A tryptophan on a target helix sat amid the nonpolar side chains of this site, on a peptidase from Bacillota. Its partner was a 75-residue minibinder. All structures and binding effects described here were predicted, and none was measured.

Target: MKPLSSWIRVAEKKRRFSDKFGYNPTAPREIIFGPQEQSDYYENLLDKSLSENFDYLEIEYGWNADQIRERIEKEKYIFYDC

Starting binder: QSSFSLNLSSKGELMELMIMMLISMIEDYVNNAKEMYKEVEESGSEEAREELIQYIERFIKLMIELIREFIKELQ

The binder's first helix ran past that tryptophan, target W7, and its neighbors I8, A11 and K14, then met the target loop from N24 to P28. Its second helix covered target M1, W7, R29 and F33. Each mutant was made from and compared with the reference, the best design so far, initially the starting binder. Mutations were always in the binder.

The first mutant was E35->A + Y55->R + L62->E. E35 had no steady partner, Y55 lay against target R29 and F33, and L62 against target M1, W7 and F33. Predicted binding was greatly reduced, and no reliable pose emerged. Charges probably suited this largely nonpolar patch poorly, though no single mutation could be blamed.

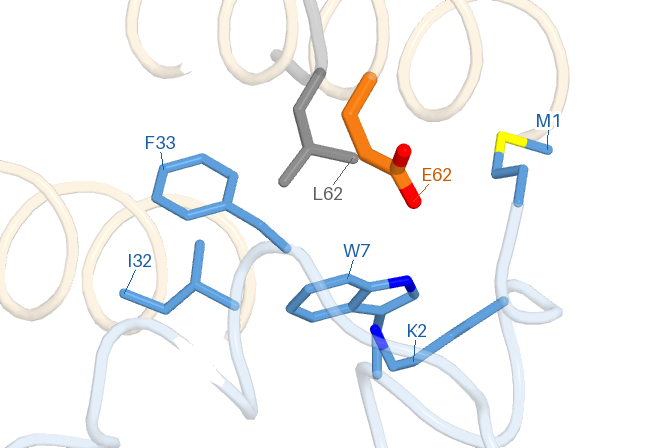
L62->E near target M1, W7 and F33, with the old side chain gray, the new one orange and target residues blue. These views use one predicted model apiece and draw its polar contacts as dashes; a bond that most other predictions lack is treated as absent in the text.

In D28->E + L62->A + E65->L, D28 had formed a salt bridge with target K14 and a hydrogen bond to the target A27 backbone, while L62 and E65 shared target M1. The mutant came out far behind in the prediction and could not be placed confidently. A longer acid may have missed aspartate's geometry, and alanine may have left a gap.

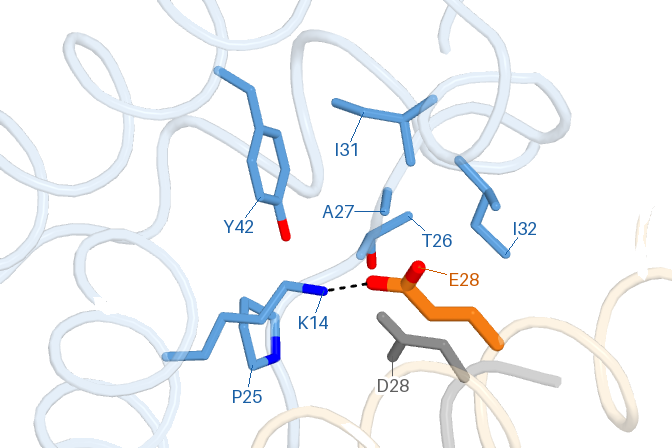
D28->E beside target K14, T26 and A27.

S24->W + F59->Y + E69->F replaced a serine hydrogen-bonded to target K14, a phenylalanine grazing target F33 and a glutamate resting on target M1. Predicted binding was sharply reduced, leaving the pose uncertain. Crowding by the larger side chains was one possible cause.

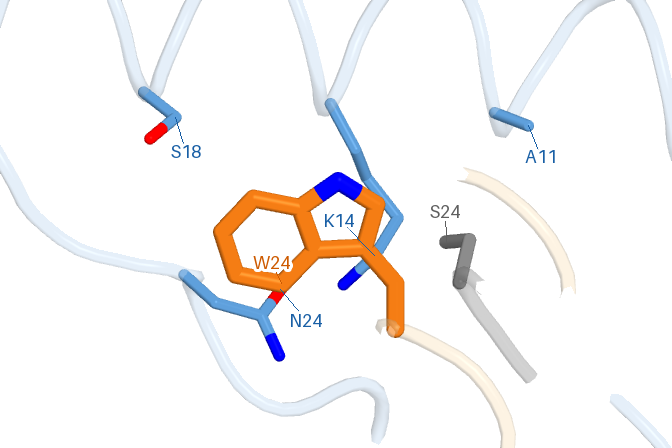
S24->W near target A11, K14, S18 and N24.

E35->K + M36->L changed a residue without steady contacts and its neighbor, which leaned on target R29. This pair came out ahead in the prediction and became the reference. K35 reached target W63, L36 kept target R29, and binder M21 gained target L4. Lysine's long chain can lie along an aromatic ring, a plausible benefit, although neither mutation was tested alone.

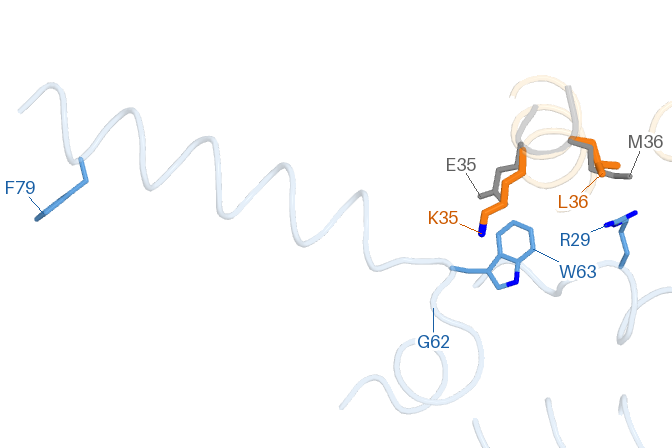
E35->K + M36->L with target R29, G62 and W63.

Next came M21->I + R58->H. M21 had touched target L4, W7, I8 and A11, and R58 had touched target F33. Predicted binding was reduced. H58 retained its partner, but I21 reached only target W7 and I8, suggesting that a shorter, branched side chain filled this space less well than flexible methionine.

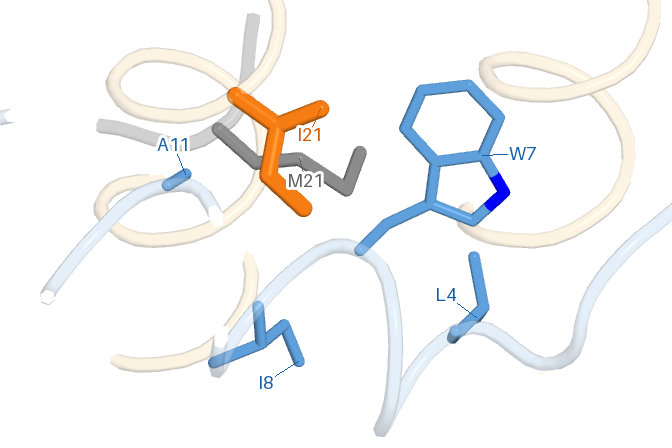
M21->I among target L4, W7, I8 and A11.

S24->R + K35->D altered the serine beside target A11 and K14 and the lysine on target W63. The mutant came out behind in the prediction. R24 reached target R15 and traded its hydrogen bond from target K14 to S18, while binder D35 and N32 both lacked contact with target W63. The new contacts apparently did not repay the losses.

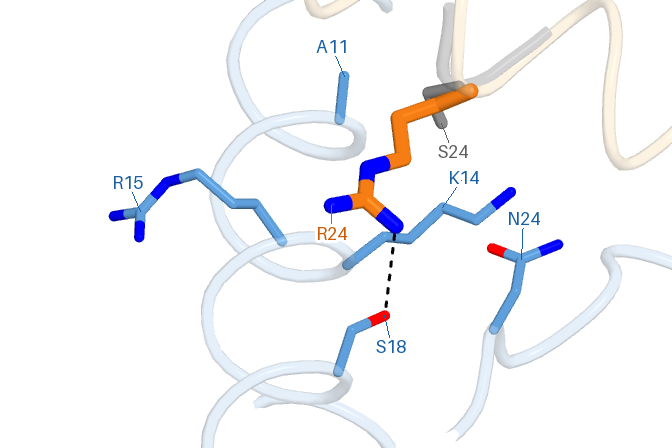
S24->R with target A11, K14, R15 and S18.

In E27->K + L36->K + L62->Y, E27 had rested on target N24, L36 on target R29, and L62 on target M1, W7 and F33. Predicted binding was greatly reduced. Y62 kept those partners, but K27 only brushed target N24, K36 had no steady contact, and binder E51 lost a salt bridge to target R29. Repulsion between K36 and that arginine may have contributed.

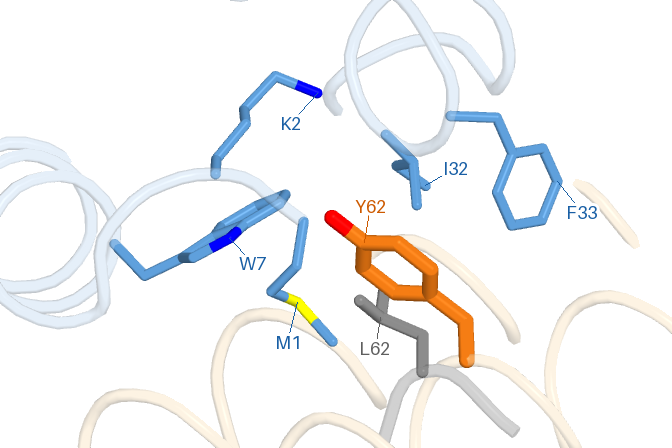
L62->Y against target M1, W7 and F33.

L17->I + D28->L exchanged a leucine on target I8 and the aspartate linking target K14 and A27. It came out far behind in the prediction, with no dependable pose. Leucine can form neither a salt bridge nor a side-chain hydrogen bond, making position 28 the likelier cause.

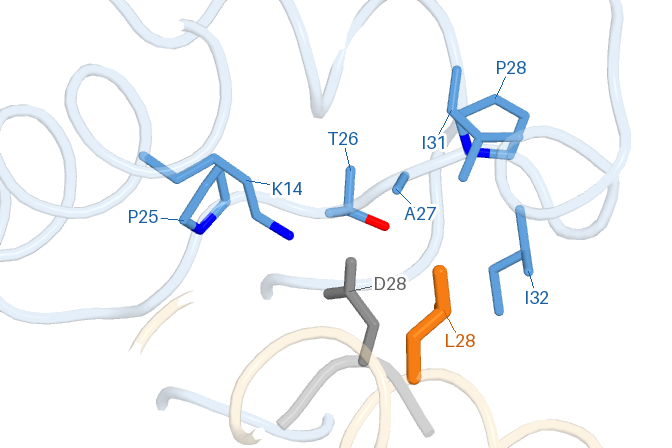
D28->L near target K14, T26 and A27.

Y55->R + F59->N + F70->S removed aromatic rings that lay on target R29 and F33, grazed target F33 and touched target L4, respectively. Predicted binding was severely reduced, and the binder had no clear placement. The polar replacements may have weakened both the interface and the binder's own core.

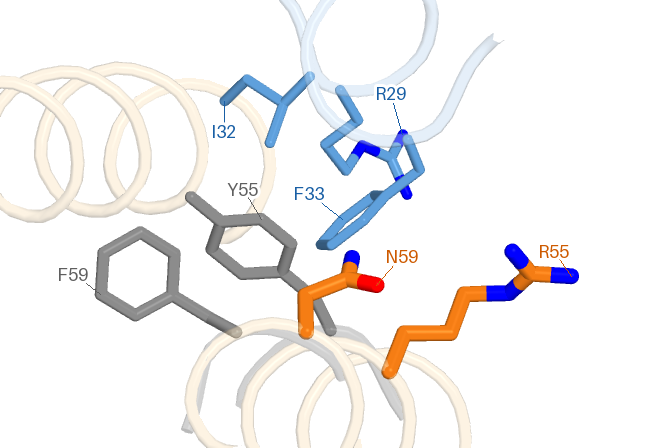
Y55->R + F59->N laid onto the earlier design's pose, with target R29, I32 and F33.

L17->R + L36->M + Y55->F involved residues touching target I8, target R29, and target R29 and F33, respectively. Predicted binding was improved, and this became the reference, with the original methionine back at position 36. R17 kept target I8 and added a salt bridge to target E12, M36 and F55 held the existing partners, and binder F59 gained target I32. Arginine plausibly suited a nonpolar surface bordered by an acid, though its share was not isolated.

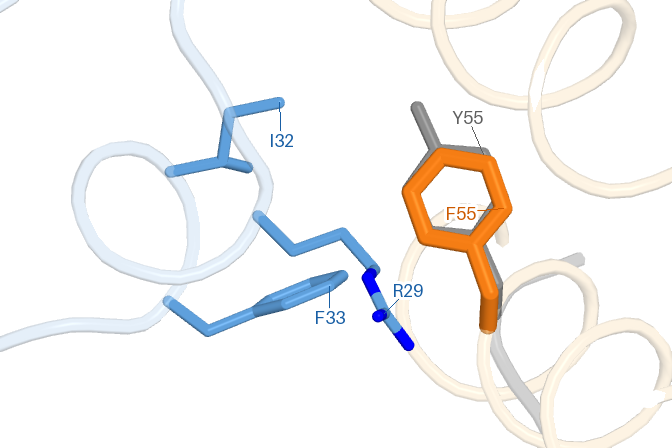
Y55->F beside target R29, I32 and F33.

In M20->V + A48->D + I71->K, only M20 had a steady partner, target R15. The mutant came out far behind in the prediction and lacked a trustworthy pose. Interface contacts explained little here; the new charges may have disturbed the binder's fold.

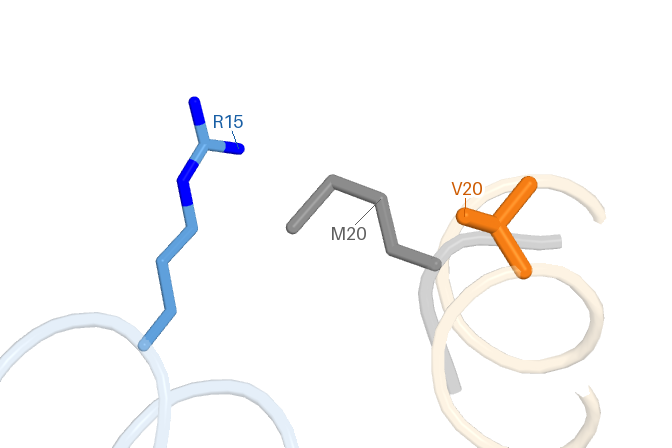
M20->V laid onto the earlier design's pose, with target R15.

Before E27->D + Y29->F + F70->M, E27 only skimmed target N24, Y29 had no steady target contact, and F70 only skimmed target L4. This mutant came out ahead in the prediction and was carried forward as the reference. D27 hydrogen-bonded to target N24, M70 settled against target L4, and F29 stayed out of contact. The shorter acid and the flexible methionine may each have fitted more closely.

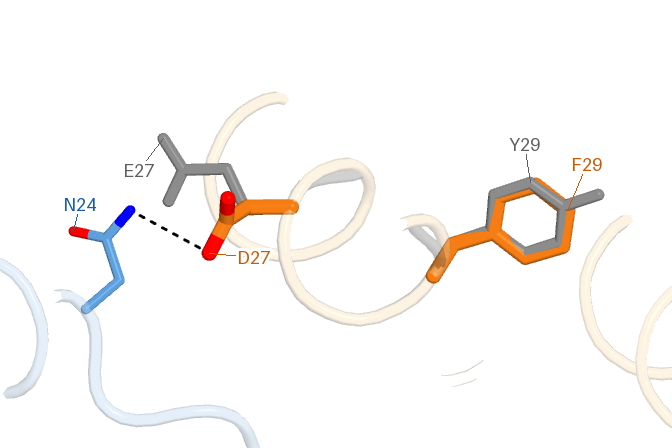
E27->D + Y29->F with target N24.

M21->V + L62->V + L66->M changed side chains that all touched target W7. Predicted binding was reduced. Each still reached the tryptophan, but V21 lost target A11 and V62 lost target M1. Valine was probably too short to span the neighboring surface.

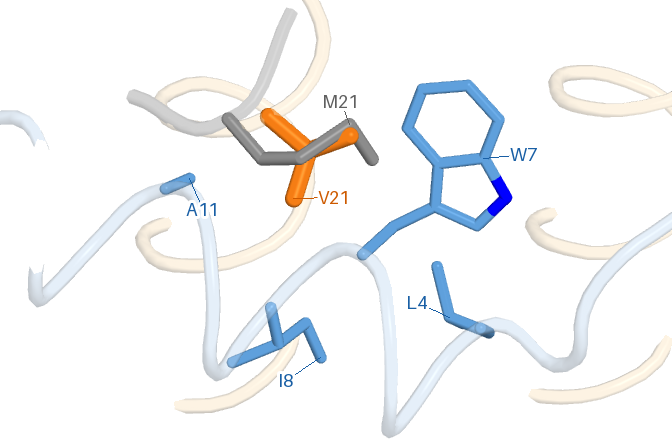
M21->V among target L4, W7, I8 and A11.

In R17->Q + M21->I + R58->E, R17 had engaged target I8 and E12, M21 target W7, I8 and A11, and R58 target F33. The combination came out behind in the prediction. E58 still met target F33, but Q17 lacked the salt bridge and I21 again missed target A11. Either loss could have mattered.

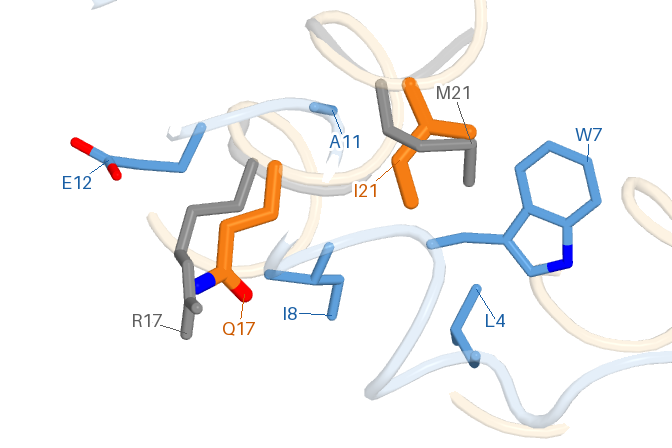
R17->Q + M21->I with target W7, I8, A11 and E12.

N31->S + L66->V shortened an asparagine hydrogen-bonded to target T26 and a leucine on target M1 and W7. Predicted binding was essentially unchanged, so the reference stayed. S31 touched target T26 without the hydrogen bond, and V66 kept only target M1. The lost contacts were perhaps dispensable, or offset as binder M21 gained target L4 and binder S24 gained target A11.

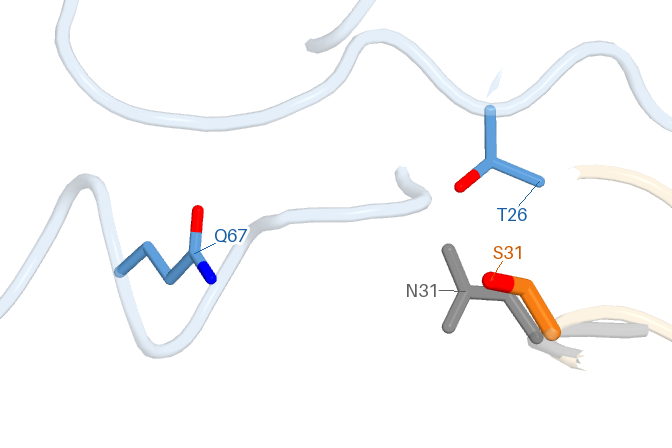
N31->S near target T26 and Q67.

R17->A + N32->Q replaced the arginine on target I8 and E12 and an asparagine that bonded to the target A27 backbone and touched target W63. Predicted binding was reduced. A17 scarcely reached target I8, while Q32 kept the hydrogen bond but left target W63 for T26 and P28. As with glutamine at position 17, the missing salt bridge was a plausible cost.

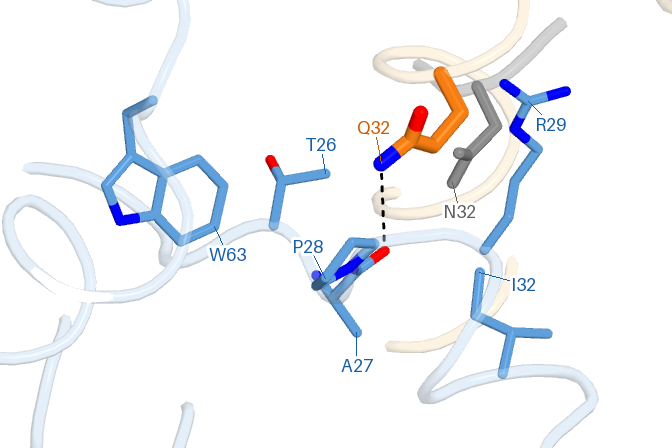
N32->Q with target T26, A27, P28 and W63.

M25->Q + M36->N + E69->G affected contacts with target W7, R29 and M1, respectively. It came out far behind in the prediction, and the pose shifted. Q25 stayed on target W7, N36 moved to target F79, and G69 merely grazed target L4, while binder D28 and N31 lost their hydrogen bonds to the target loop. Reduced nonpolar packing may have let the binder slide.

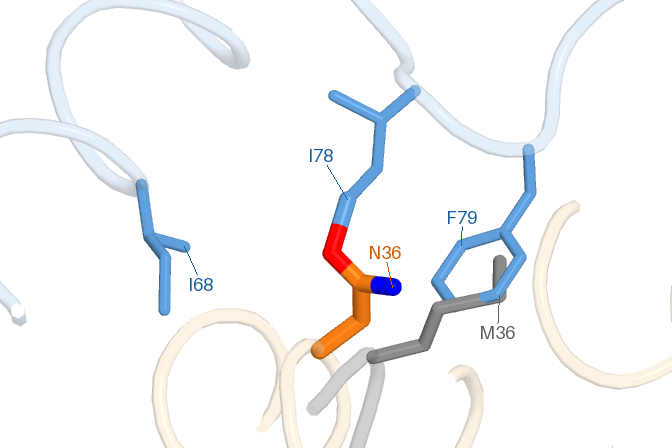
M36->N with the old binder laid onto the new pose, near target I68, I78 and F79.

In N32->D + R58->D, N32 had engaged target A27 and W63, and R58 target F33. Predicted binding was reduced. D58 remained on target F33, but D32 made only glancing contacts. Aspartate cannot donate a hydrogen bond as an amide does, which might explain the lost backbone link.

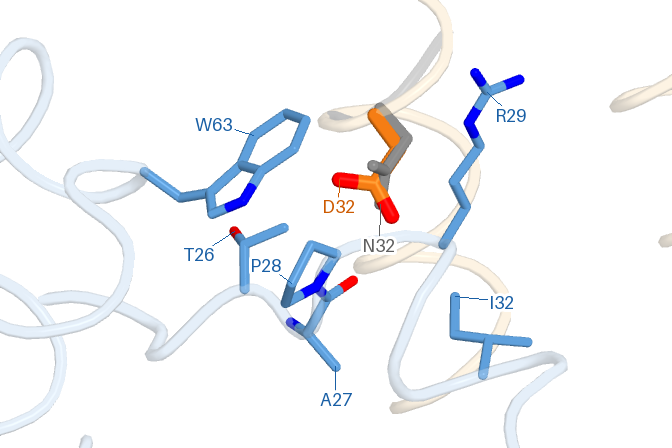
N32->D near target A27, P28, R29 and W63.

M21->K + F59->K + E69->D changed the methionine on target W7, I8 and A11, the phenylalanine on target I32 and the glutamate on target M1. The mutant came out far behind in the prediction, without a credible pose. Burying lysines against nonpolar surfaces was probably costly.

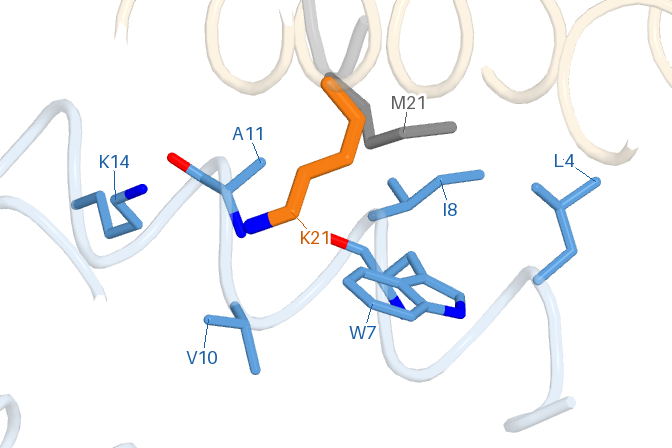
M21->K laid onto the earlier design's pose, with target W7, I8, A11 and K14.

The best design overall carried L17->R + E27->D + Y29->F + E35->K + Y55->F + F70->M. It came out far ahead of the starting binder in the prediction, with a confidently modelled interface.

Final binder: QSSFSLNLSSKGELMERMIMMLISMIDDFVNNAKKMYKEVEESGSEEAREELIQFIERFIKLMIELIREMIKELQ

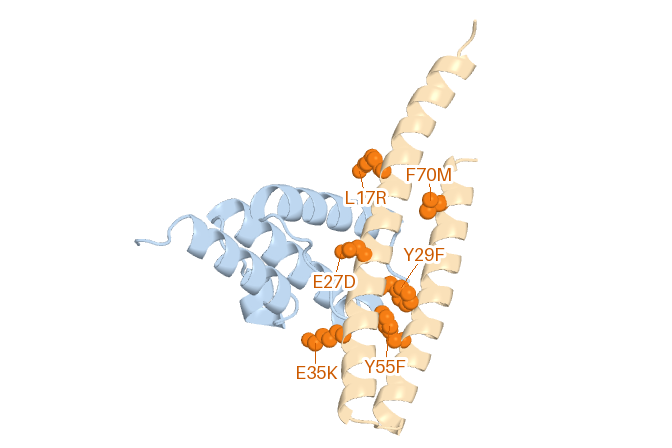
The final complex, with the target pale blue, the binder pale orange and side chains that differ from the start as orange spheres.

The predictions favored a nonpolar center around target W7 and F33: methionine at binder positions 21 and 25, leucine at 62 and phenylalanine at 55 and 59, with binder M70 reaching target L4. Along target K14 and the nearby loop, they favored short polar side chains, namely binder S24, D27, D28 and N32. At the edges, they favored arginine at 17 beside target E12, lysine at 35 over target W63, and methionine or leucine at 36. Smaller residues at binder positions 31 and 66 were tolerated together.

Because mutations always came in groups, these preferences remained inferences. The predictions argued against isoleucine or valine at binder position 21, replacing D28, bulk at 24, and charges at 21, 36, 55, 59 or 62.